A nanobody against the bacterial UPF0251 protein B4O97_04885

This site on the UPF0251 protein B4O97_04885 mixes charged and greasy chemistry. Its helices present acidic side chains and an arginine among leucine, isoleucine, phenylalanine and methionine, so a binder has to cover hydrophobic surface without leaving buried charges short of partners. All structures and outcomes described here were computed from models of the interface, and none was measured.

Target sequence: MHNSEIPGSRKPGAPRKTRRYRPIGELRRFKPAGIPGSELKRQILHIDEFEAMRLCDLENLSQIEAAETMEVSRGTVQRLLLSGRAKVAGAILRGEMIILDEGEENDE

Starting nanobody: QVQLQESGGGLVQPGGSLRLSCAASGRSFSNYYMSWFRQAPGKEREFVATASGSLGITFYADSVQGRFTVSRDNAKNTVYLQMNSLKPEDTAVYYCAISRSFFNPERYAYWGQGTQVTVSS

Residues are numbered sequentially along each chain, without an antibody numbering scheme. In the starting model, CDR1 and CDR2 made hydrogen bonds around target E51, R54 and E59, while CDR3 and part of the framework covered more hydrophobic surface.

The first candidate, R100S, shortened a CDR3 arginine that lay against target M70. It ranked worse than the starting design and was dropped. No reliable pose emerged, but serine may simply have been too short to cover the methionine.

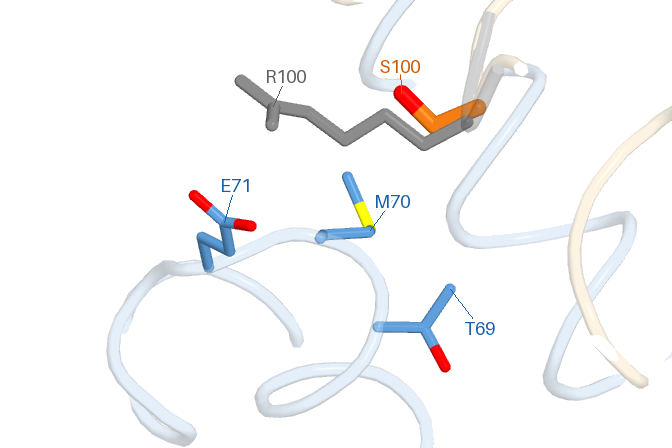
R100S overlaid on the earlier pose near target T69, M70 and E71, with the old side chain gray, the new one orange and target residues blue. Only one of the repeated predictions is pictured each time, with dashes for its possible hydrogen bonds; some don't hold up in repeat predictions, and the text doesn't count them.

F103Y added a hydroxyl to a CDR3 ring nestled among target L27, R28, I47, F50 and L100, at a residue that also made a backbone hydrogen bond with R28. Predicted affinity decreased sharply, and the complex could not be modelled with confidence. A hydroxyl is costly to bury without a partner, which may explain the result in so hydrophobic a patch.

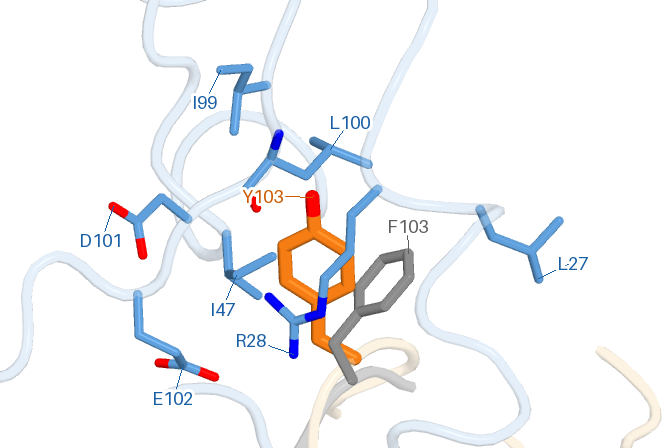
F103Y overlaid on the earlier pose, among target L27, R28, I47 and L100.

N31S/F102W changed two loops. In CDR1, N31 touched target L61 and made a backbone hydrogen bond to R54; in CDR3, F102 rested on target I24 and L27. The pair was predicted to be tolerated, ranking about level with the start, and was not kept. Serine preserved the backbone bond, while tryptophan met target P23 and I24. The shifted binder gained packing on target E71 and lost some on Y21 and R28, so gains and losses may have cancelled.

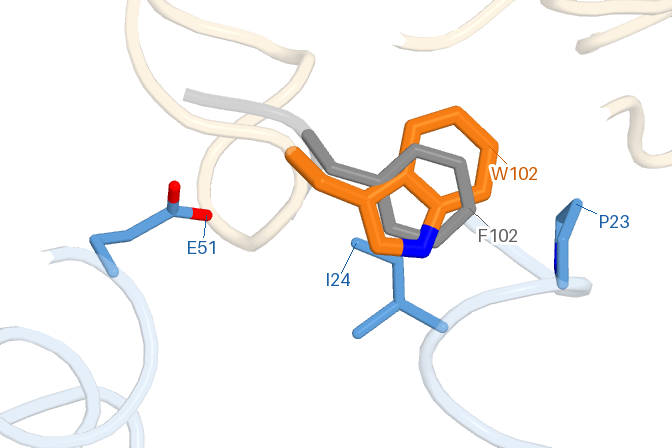
F102W beside target P23, I24 and E51, with the old binder overlaid on the new pose.

F59W/F102W again replaced the ring on target I24 and L27, and also enlarged F59 in CDR2, which had no steady contact. This combination was predicted to impair binding and gave no dependable pose. Two tryptophans may have crowded this part of the interface, though the effect of F59W alone remained unknown.

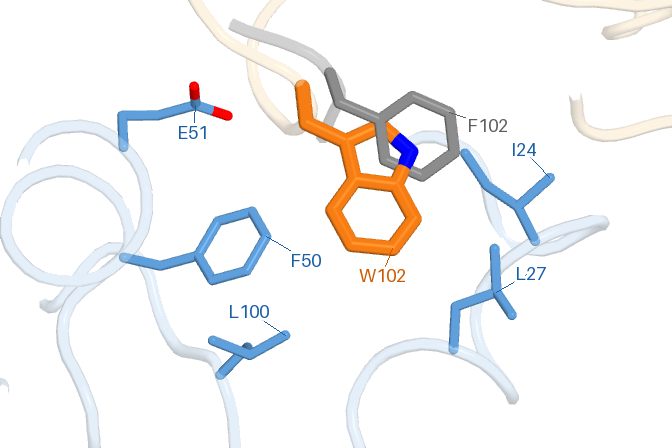
F102W overlaid on the earlier pose, near target I24, L27 and F50.

S52I replaced a CDR2 serine that only grazed target R54 and E59. Predicted affinity increased, making this the best design so far. The isoleucine packed against target R54, and as the pose adjusted, binder I57 drew back from target L58. Arginine has a long hydrocarbon stem beneath its charge, which a branched nonpolar side chain probably covers better than serine does.

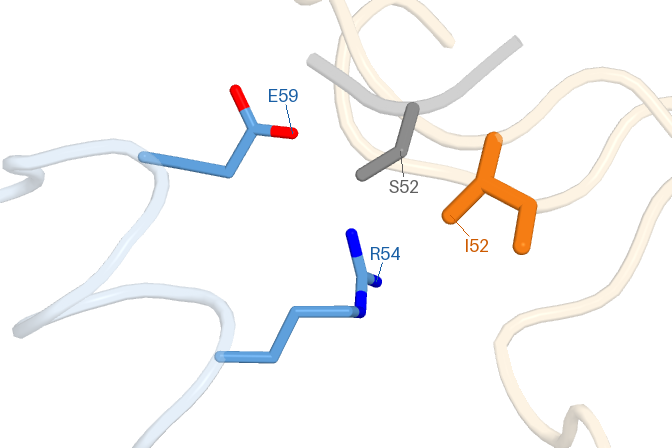
S52I beside target R54 and E59.

On the S52I background, Y33E/S54H altered two hydrogen-bonding residues. Y33 in CDR1 both bonded to and lay against target E51 and R54, and S54 in CDR2 bonded to target E59 through backbone and side chain. The candidate ranked far worse. With no trustworthy pose, the cause is uncertain: glutamate could have been repelled by target E51, and histidine may not have fitted where serine did.

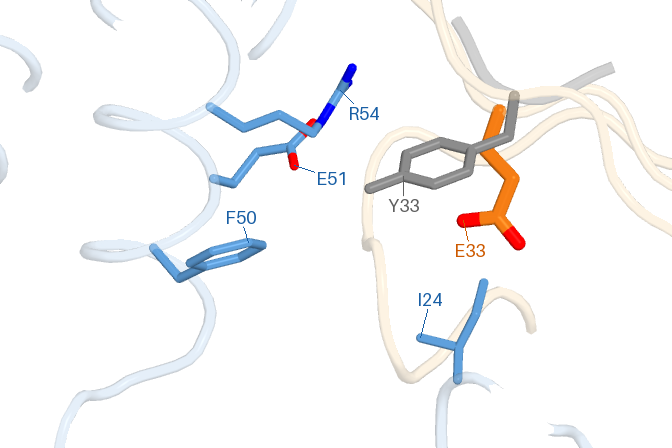
Y33E with target I24, F50, E51 and R54.

Y33F/L55G removed the tyrosine hydroxyl directed at target E51 and R54, together with the CDR2 leucine side chain covering target L58 and E59. These mutations were predicted to be very damaging, and the binder could not be placed reliably. Lost hydrogen bonds, lost packing or a loop loosened by glycine could each have been responsible.

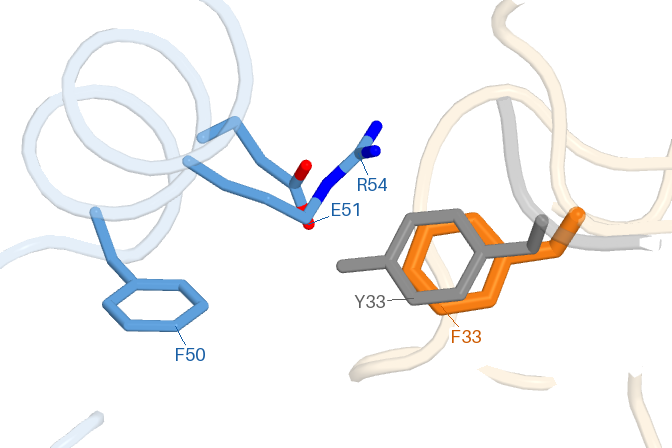
Y33F with target F50, E51 and R54.

I57K put a charge at a CDR2 position that now only brushed target L58. Predicted affinity fell steeply, and no convincing pose was found. So light a contact does not explain so large a loss; perhaps the isoleucine helped to hold CDR2 in shape.

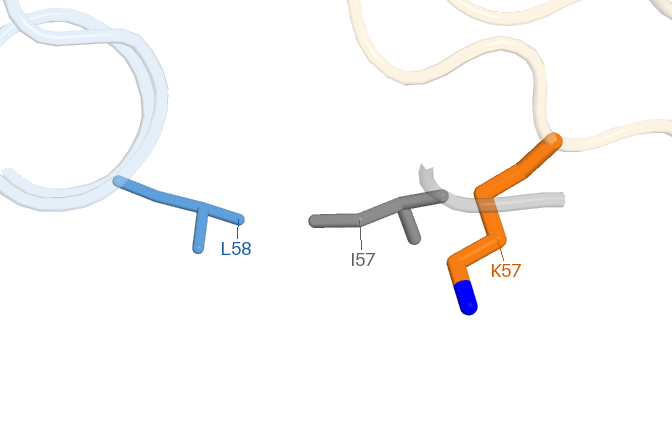
I57K next to target L58.

Next came F59W/R100Y/A109G. In the best design so far, F59 touched target L27, while R100 lay on target M70, bonded to its backbone and formed a salt bridge with E71. A109 in CDR3 had no steady partner. The trio was predicted to improve binding and was carried forward with S52I. In the shifted pose, W59 packed against target I24, and Y100 stayed on target M70 while making a backbone hydrogen bond to R54. Binder R27 lost its own salt bridge to target E71, and binder L55 its packing on target E59. Aromatic packing may have outweighed the lost ion pairs, but no single mutation can be credited.

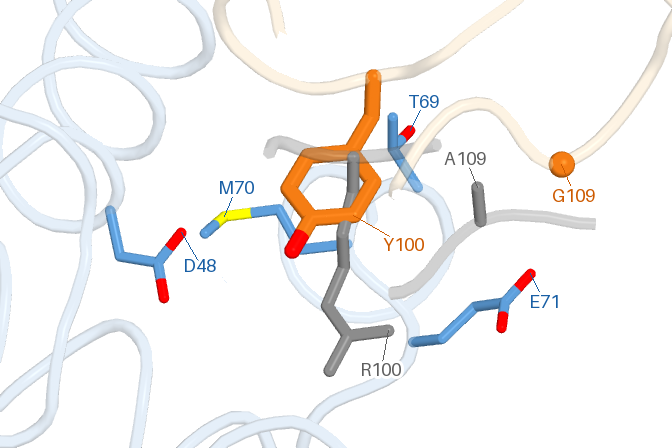
R100Y and A109G with target D48, T69, M70 and E71.

S101P introduced proline at a CDR3 serine in marginal contact with target I47 and E51. It ranked far worse than the best design so far. Proline did pack against target E51, and binder F103 reached target P23, but binder Y100 lost its backbone bond to target R54 and binder R107 lost a salt bridge to target E102. The constrained backbone probably bent the loop away from those partners.

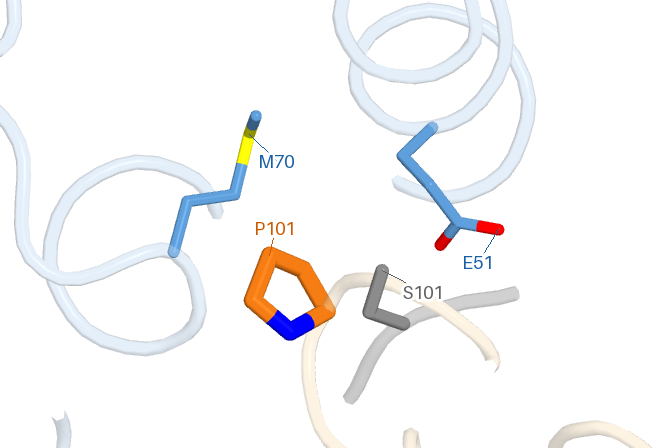
S101P near target E51 and M70, with the old binder overlaid on the new pose.

Y33H/Y100R replaced two tyrosines. Y33 hydrogen-bonded to target E51 and lay against E51 and R54, while Y100 covered target M70 and made a backbone bond to R54. Predicted affinity decreased steeply, and the model gave no dependable placement of the binder. Histidine may have been too short to reproduce the contacts at 33, and arginine undid part of the last accepted change, but the two effects cannot be separated.

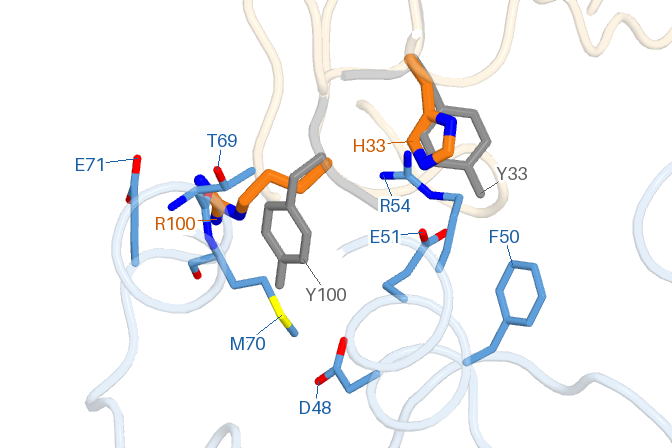
Y33H and Y100R overlaid on the earlier pose, near target D48, E51, R54, M70 and E71.

I57R/F103Y changed the isoleucine at the edge of target L58 and the phenylalanine that now rested on target I24. Together they were predicted to be very harmful. R57 still scarcely reached target L58, whereas Y103 touched target I24, R28 and I47. The binder also gained contacts with target Y21, T69 and E71, although its W59 left target I24. These contacts do not readily explain the loss, but it echoed the earlier results with a charge at 57 and a hydroxyl at 103.

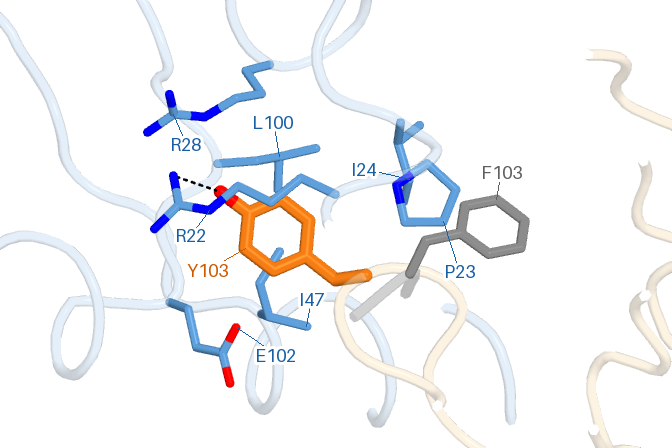
F103Y among target I24, R28 and I47, with the old binder overlaid on the new pose.

N31S/P105Y shortened the asparagine that touched target L61 and bonded to R54, and replaced a CDR3 proline that by now had no stable contact. The pair was predicted to be advantageous, and both mutations joined the best design so far. S31 retained the backbone bond to target R54, while Y105 found no steady partner. New contacts at these positions do not account for the gain. The pose shifted, so removing proline may have let CDR3 settle differently, though neither mutation was tested alone.

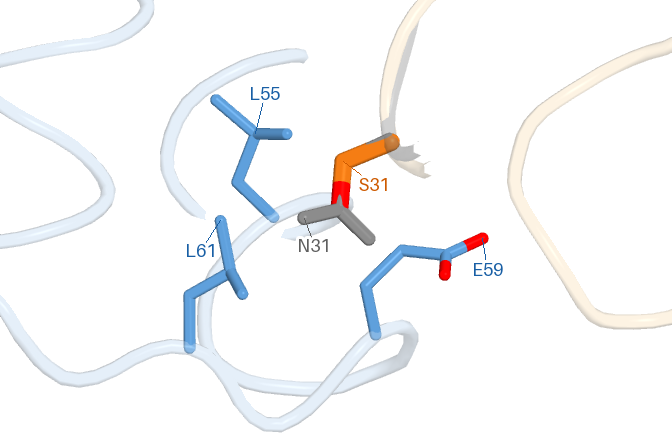
N31S near target L55, E59 and L61, with the old binder overlaid on the new pose.

Y33E/Y105V exchanged the tyrosine bonded to target E51 and R54, along with the new tyrosine that lacked a regular contact. Predicted affinity decreased greatly. Neither E33 nor V105 engaged the target steadily, and a new hydrogen bond from binder S101 to target E51 and packing of binder F103 on target I24 did not compensate. Loss of the Y33 interactions is the likeliest cause, although valine may have contributed.

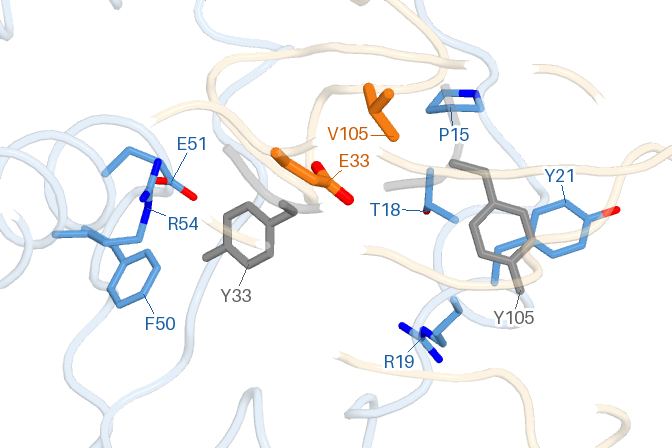
Y33E and Y105V with target R19, Y21, F50, E51 and R54.

Y100L/R107K altered two CDR3 residues that shared target D48. Y100 by now hydrogen-bonded to it, lay against target E51, T69 and M70, and held the backbone bond to R54; R107 formed salt bridges with target D48 and E102. The candidate ranked far worse. Leucine kept the backbone bond and packed against target L55, T69 and M70, but lysine only skimmed target E105 and N106. Despite extra packing by binder F103, losing the polar links to the acidic residues probably cost too much.

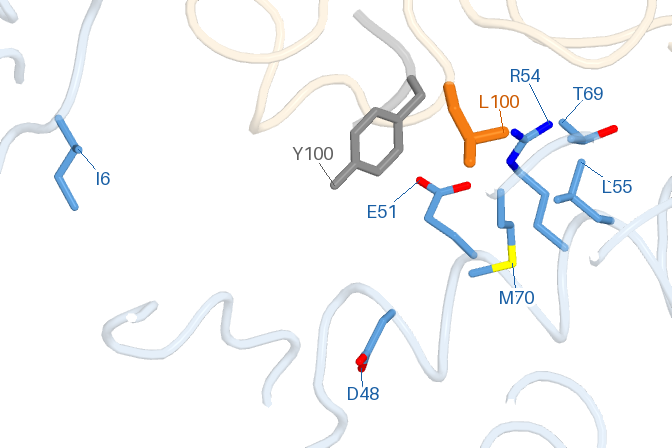
Y100L among target D48, E51, R54, L55, T69 and M70.

S31N/Y100R/Y105A restored two starting residues and trimmed a third side chain. S31 had bonded to target R54, Y100 had spanned the target surface from D48 to M70, and Y105 had no steady contact. The set was predicted to impair binding severely. N31 regained target L61, and R100 packed along target T69, M70 and E71, recovering its bond to the M70 backbone and its E71 salt bridge. It lacked tyrosine's links to target D48, E51 and R54, which plausibly mattered more, though the other mutations may share the blame.

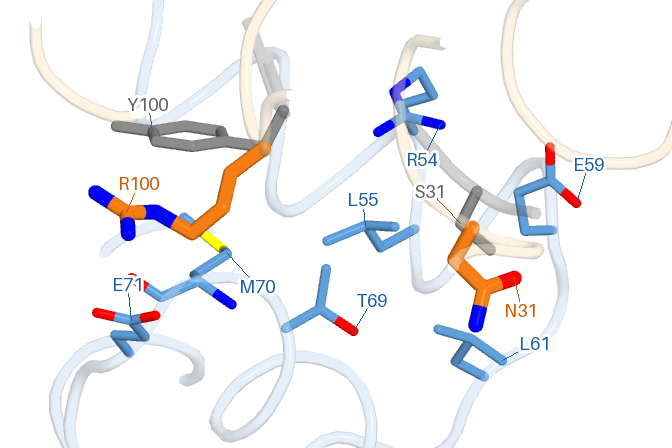
Y100R and S31N with target R54, L61, T69, M70 and E71.

The best design overall carried N31S/S52I/F59W/R100Y/P105Y/A109G. It ranked far better than the start, and its interface was predicted with confidence.

Final nanobody: QVQLQESGGGLVQPGGSLRLSCAASGRSFSSYYMSWFRQAPGKEREFVATAIGSLGITWYADSVQGRFTVSRDNAKNTVYLQMNSLKPEDTAVYYCAISYSFFNYERYGYWGQGTQVTVSS

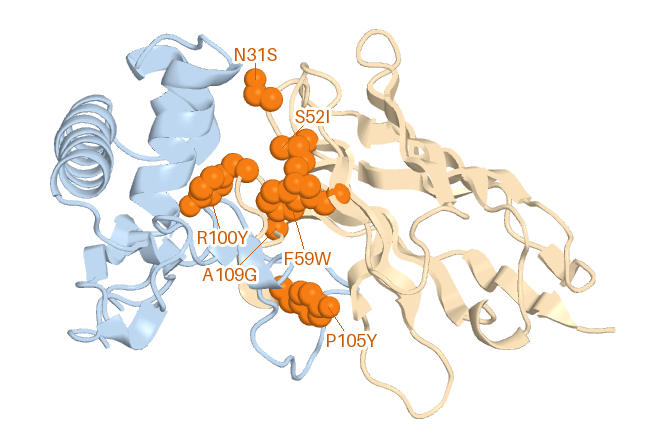
The final complex, with the target pale blue, the binder pale orange and side chains that differ from the start as orange spheres.

The predictions favor a binder that meets the target's charged helical surface with side chains able to pack and hydrogen-bond at once: tyrosine at 33 for target E51 and R54, and tyrosine at 100 for target D48, E51, T69 and M70. Around these, they favor isoleucine at 52 against target R54, the only gain traced to a single mutation. The preferred model also has serine at 54 bonding to target E59, arginine at 107 pairing with target D48 and E102, and a backbone bond from position 31 to target R54. Hydrophobic cover comes from binder L55 on target L58, and from aromatic rings at 59, 102 and 103 on target I24, P23, I47 and F50.

The predictions argue against serine at 100, proline at 101, a hydroxyl on the ring at 103 and a positive charge at 57. Every candidate that replaced binder Y33 or Y100 also fared badly, though always alongside other mutations. Salt bridges to target E71 appeared dispensable, and added contacts elsewhere did not rescue designs that gave up the central hydrogen bonds.